HopBA1 is an effector protein that Pseudomonas delivers through its type III secretion system. The site considered here is a largely nonpolar surface formed by a helix and neighbouring strands, next to an acidic C-terminal tail.

The target sequence, possibly one domain of the protein, is: MYIGDEHGKLFIPKLITESAAKLKNAGVDHLAVEFVKHSDGAAFREALSDGKNAVKHFLEASWGRHGDAWLDKVSEALCSAHRAGIYVSGIDRKMAIDQPKTPMQKILYMKKRLALNVAWDAAATREASAVCANKSIVWGGAGHFSNSKTDGPKDMRPGLVISFDLTGRGSSRINDADEHSHIVIAGEDN

The starting design, a 63-residue minibinder, is: MSRRRRRRSRRARAALLLIIILYFSYGASPSDIREFVERVDAGQSPEDQERAKEEFVRERFRR

Here is the predicted structure of the unmutated complex.
Amino acid sequence: MYIGDEHGKLFIPKLITESAAKLKNAGVDHLAVEFVKHSDGAAFREALSDGKNAVKHFLEASWGRHGDAWLDKVSEALCSAHRAGIYVSGIDRKMAIDQPKTPMQKILYMKKRLALNVAWDAAATREASAVCANKSIVWGGAGHFSNSKTDGPKDMRPGLVISFDLTGRGSSRINDADEHSHIVIAGEDN
Amino acid sequence: MSRRRRRRSRRARAALLLIIILYFSYGASPSDIREFVERVDAGQSPEDQERAKEEFVRERFRR
């Protein structure tokens, strides 16, 4: 299952925090996240063992720009999943440019981010195999799983893609434009 | 701020949690999950939507 969210929204962090034990009991054995580089796995697992403040400190340099409230809630969610016995792993890759400034730099940055999906899927598969997980949640920005943003999901394993309309004015809908089943859940961020 | 916003947010998180349970625990297909979402979204009130959730689970995954 792929879960695409908006960075800065509290919807998914709140779900994981409030429901971590229920997710584990339902058979969620593995949570692969965009927020952690695959190469940083050892340092990240150490931070998970030390608790929320260590995880928040670990994430701050790369993800603090989306706001402190979000970073705090993401850190809480990751620790809650870990305490419930869910294997939490990083799947991201290092990039040469992490803060695009011009419109052209933003376009190139997004193209390079979306091209990481092959590496993300390979990393998630490797980590799931290491813990004998049959099913995983892959959590990242919705742009990585959108078929409308070109090249996003085409190199990913077939599966259920879930994204959100958090405007409070939409309805839940189905967007099957590729080999993946896409579901948009209508809701509100709070 | 809004109590209505918070209720909608909680209901949407509950719907996602049930989708995850159906998918991971009950082995629901992408097609089953699609039908679940369509039935719940067709509800004209929060009460009708909760009834649709309960009915779907009973019809597909319980006797």

The binder's first helix runs from the target's tail across F11, L15 and L23 to K135, while its second lies against target residues L160, I174 and I183. All structures and effects on binding described here are computed, not measured.

The first design carries I33→D, and its predicted affinity falls sharply. In the binder's second helix, I33 rests against the target's L160 and I183, whereas the aspartate variant has no reliable pose. Burying a charge between these nonpolar side chains is probably too costly.

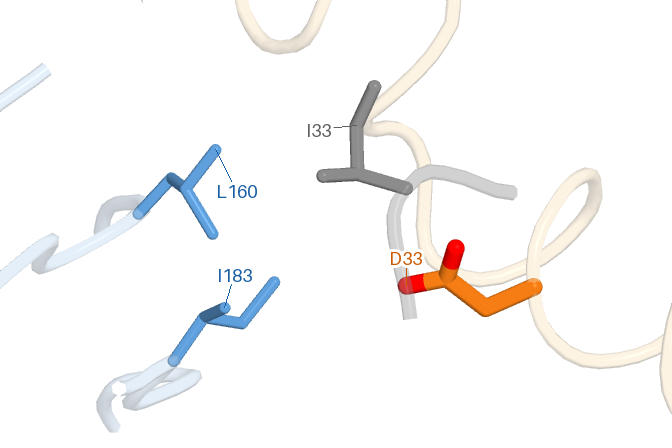
I33→D, overlaid on the earlier design's pose beside target L160 and I183, with the old side chain gray, the new one orange and target residues blue. Only one of the repeated predictions is pictured each time, with dashes for its possible hydrogen bonds; the text goes by what most predictions agree on, which may be fewer bonds.

In the model, R8→N, I19→E and D41→Y together appear to impair binding severely. The binder's first helix loses the R8 salt bridge to target E188 and the I19 contact with target I185. The loop tyrosine still touches target S172 but lacks the aspartate's hydrogen bond. Binder S9 and Y23 also lose hydrogen bonds, so no single cause stands out.

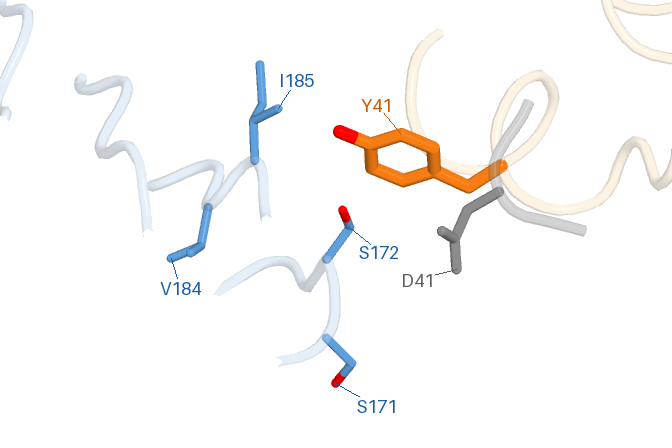
D41→Y near target S171, S172, V184 and I185.

Think of L16→A, P30→I and S31→E as a predicted upgrade to binding. In the first helix, alanine keeps contact with target L15 and F164 but gives up I185. In the second, isoleucine sits against target S181, which proline only grazed, and position 31 stays unengaged. A hydrogen bond to target K135 passes from the backbone of binder Y23 to that of F24. The helices may settle more comfortably, though the credit cannot be divided. All three substitutions are carried forward in the best design so far.

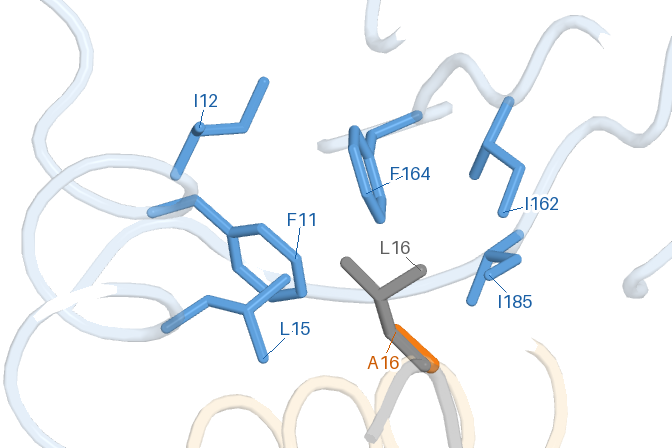
L16→A near target L15, F164 and I185.

With R6→A, R13→F and Y23→A, computed affinity drops steeply. Phenylalanine keeps the neighbours of binder R13, target F11, K14, L15 and E18, but cannot form its salt bridge with E18. The alanines give up contact with target N190 and most of the tyrosine's packing against target M1 and L160. These first-helix losses plausibly outweigh any relief from removing a positive charge near target K14.

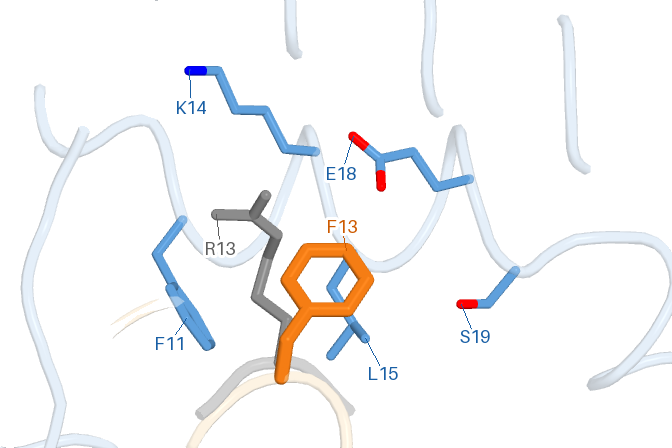
R13→F beside target F11, K14, L15 and E18.

R4→K, R5→I and A42→V appear to leave modelled binding unchanged. Binder position 4 makes no lasting contact as either residue, and I5 still meets target E188, though no longer N190. Valine in the loop only brushes target S172 and A186, so little is lost or gained.

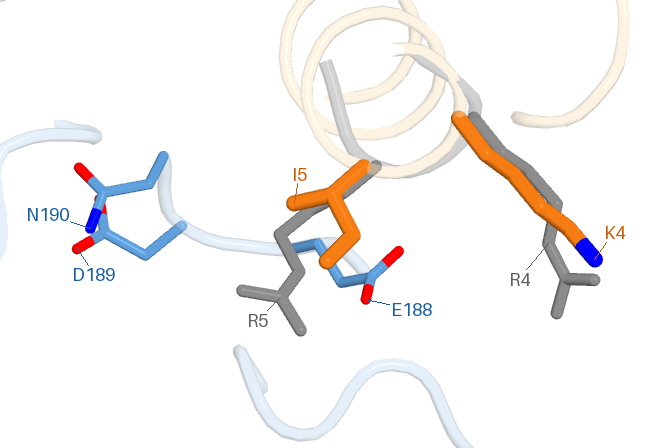
R5→I and R4→K, with target E188, D189 and N190.

R13→I, A16→E and Y23→F amount to a major predicted downgrade. The binder shifts: position 13 leaves the target helix and its E18 salt bridge for target F164, I185 and G187, while position 23 disengages. Glutamate at position 16 abandons target L15 and F164 for I185. A charge facing this nonpolar patch may drive the movement, but the substitutions are not separated.

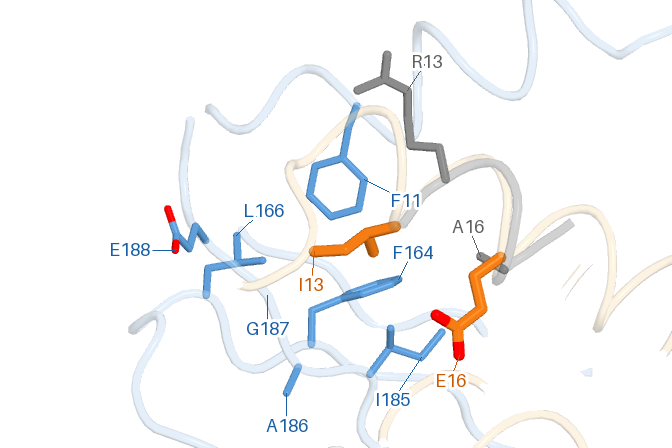
R13→I and A16→E near target F11, F164, I185 and G187.

Predicted affinity is maintained with S9→A, S25→K and I30→L. Alanine loses the serine's hydrogen bond to the target E188 backbone but touches that residue, and binder R13 gains a bond to the target N190 backbone. Lysine leans on target A26, and leucine takes over the contact with target S181. These small exchanges may balance out.

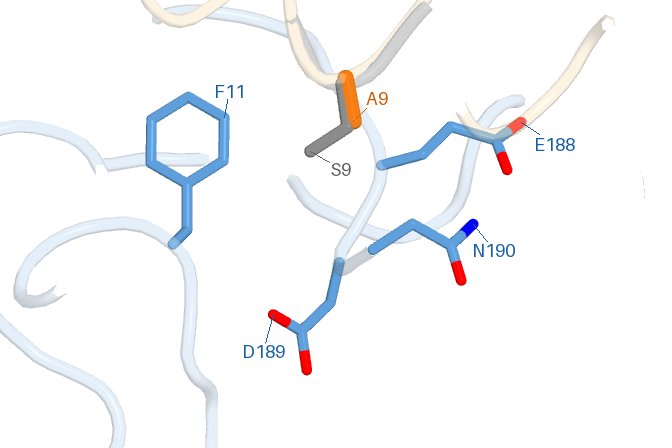
S9→A beside target F11, E188 and N190.

V37→R appears to impair binding in the model. This second-helix valine lies against target S172, to which arginine forms a hydrogen bond, but binder R5 and A16 lose contact with target E188 and L15. Despite new contacts at binder S25 and I30, the long, charged side chain probably fits less well than a compact, nonpolar one.

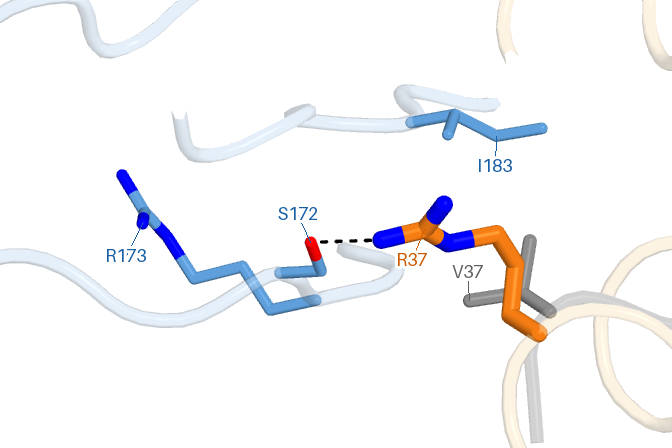
V37→R beside target S172, R173 and I183.

Think of R5→K as neutral for predicted binding. Lysine retains the positive charge and the contact with target E188, losing only that with N190, which seems to contribute little.

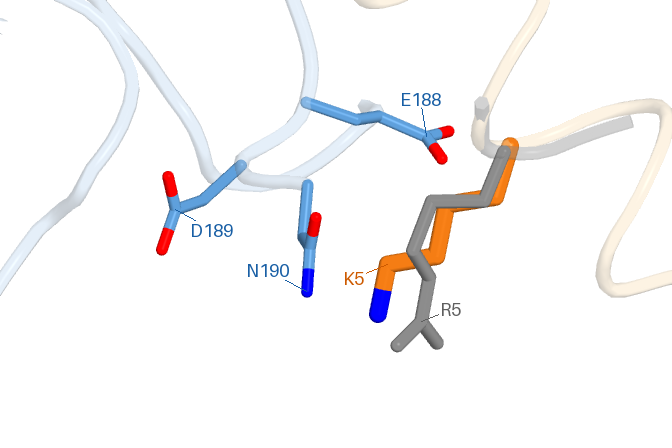
R5→K beside target E188, D189 and N190.

The R3→P variant's computed affinity is likewise maintained. Neither residue engages the target, and proline is often tolerated at the start of a helix. Contact with target N190 merely passes from binder R6 to binder M1.

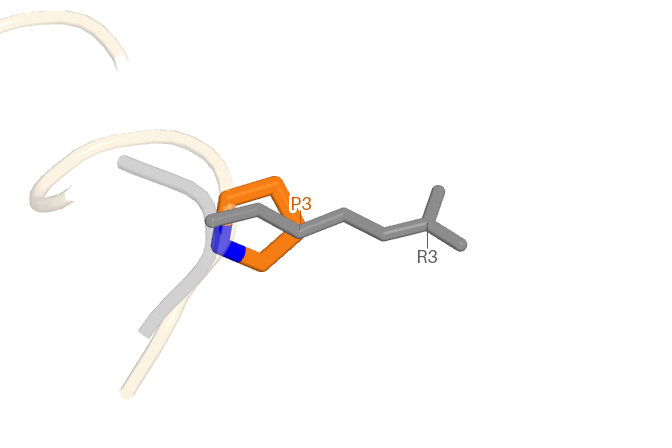
R3→P, with no target residue close enough to be drawn.

S9→W, A12→F and F24→E appear to weaken modelled binding greatly, and no dependable pose emerges. Previously, binder S9 bonded to the target E188 backbone, A12 sat against target F11, and F24 nestled among target M1, V28, K135 and I137. Crowding at the two small positions, or a charge in the phenylalanine's pocket, could each be responsible.

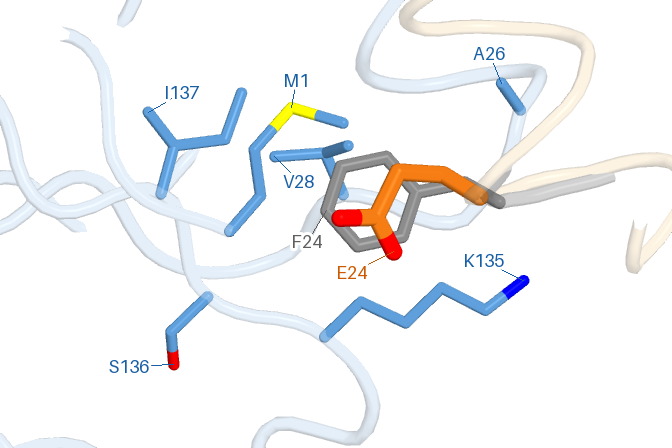
F24→E, with target M1, V28, K135 and I137.

I30→Y is a neutral substitution for predicted binding. Where isoleucine touches only target S181, tyrosine also reaches L160, I174 and I183 and forms a hydrogen bond to D176. The contacts do not explain why this brings no gain.

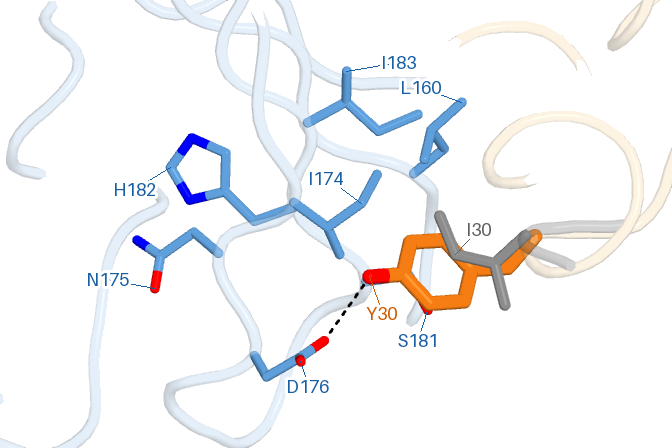
I30→Y among target L160, I174, D176, S181 and I183.

Expected affinity decreases markedly with L17→F, S25→W and V37→S. In the first helix, phenylalanine adds target L23 to the leucine's contacts with S19 and K22, and tryptophan rests on target A26. Serine at position 37 loses hold of target S172. That loss fits a preference for valine, although the aromatic residues may also sit poorly.

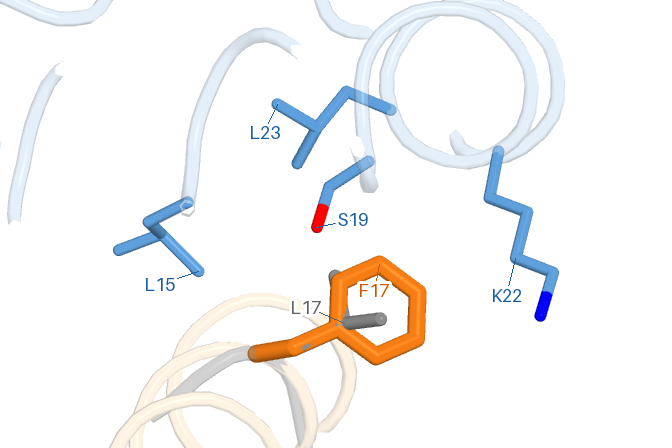
L17→F beside target S19, K22 and L23.

R6→P, I20→T and V37→D appear to impair computed binding severely. Proline loses target N190 and may distort the first helix, where binder R5 loses its contact and R8 its salt bridge with target E188. Threonine still meets target M1 and L23, but with a smaller, more polar surface, and aspartate barely reaches target S172, R173 and I174. Any of these could contribute.

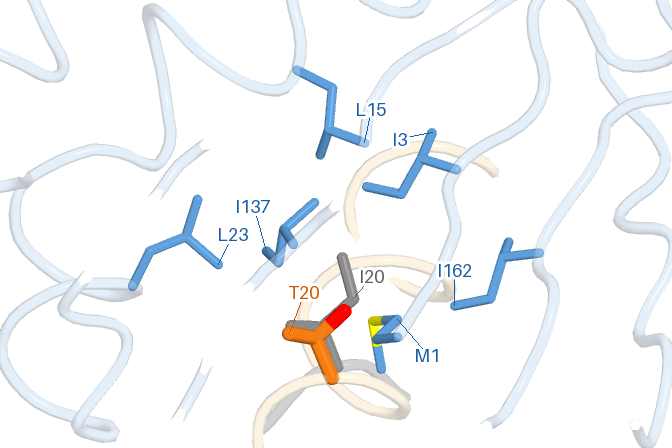
I20→T among target M1, L23, I137 and I162.

Think of R5→Q, I30→L and R34→K as neutral in the prediction. Glutamine forms a hydrogen bond to target E188, and leucine keeps the contact with target S181. In the second helix, lysine stays against target I174 but lacks the arginine's salt bridge to D176, which therefore seems dispensable in this combination.

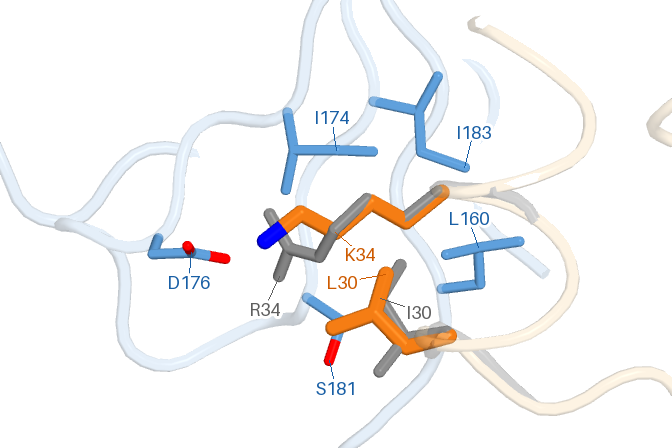
I30→L and R34→K near target I174, D176 and S181.

The A42→L variant's predicted affinity increases. Alanine in this binder loop scarcely touches target A186, whereas leucine lies against target S172, and binder S25 closes on target A26. Valine here only brushed the surface, so leucine's longer reach probably supplies the benefit. The substitution is retained.

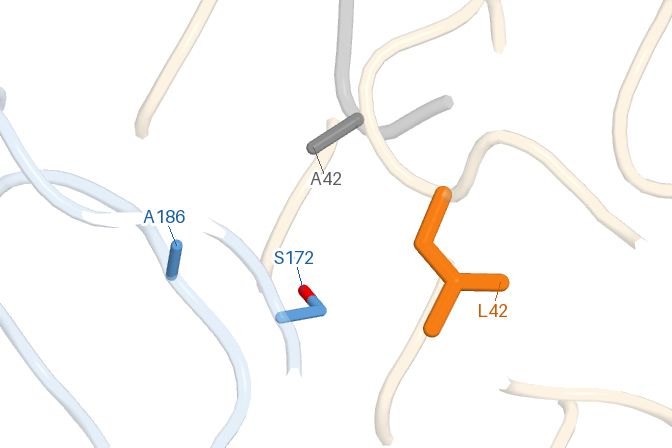
A42→L beside target S172 and A186.

The best design overall combines L16→A, P30→I, S31→E and A42→L. It is predicted to bind better than the starting design, and its interface is modelled with confidence.

Its sequence is: MSRRRRRRSRRARAAALLIIILYFSYGASIEDIREFVERVDLGQSPEDQERAKEEFVRERFRR

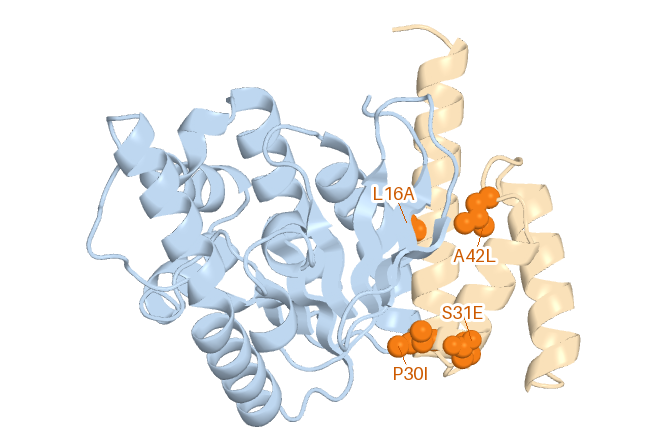
The final complex, with the target pale blue, the binder pale orange and side chains that differ from the start as orange spheres.

Against HopBA1, the predictions favor a binder with a nonpolar face anchored by salt bridges. Single substitutions give the clearest evidence, supporting isoleucine at binder position 33 against target L160 and I183, compact valine at 37 near target S172, I174 and I183, and leucine at 42 reaching target S172. Combined substitutions suggest, less directly, keeping small residues at binder positions 9 and 12, alanine at 16, aliphatic residues at 17, 19 and 20, and aromatic Y23 and F24 around target M1. They also favor arginines at 8 and 13, paired with target E188 and E18.

Binder positions 3, 4, 5 and 30 tolerate variation, and extra contacts alone do not ensure a predicted gain. The changes to avoid are charges at 33 and 37 and, more tentatively, acidic residues at 16, 19 and 24, bulk at 9 and 12, and proline beyond the first helix's opening turn.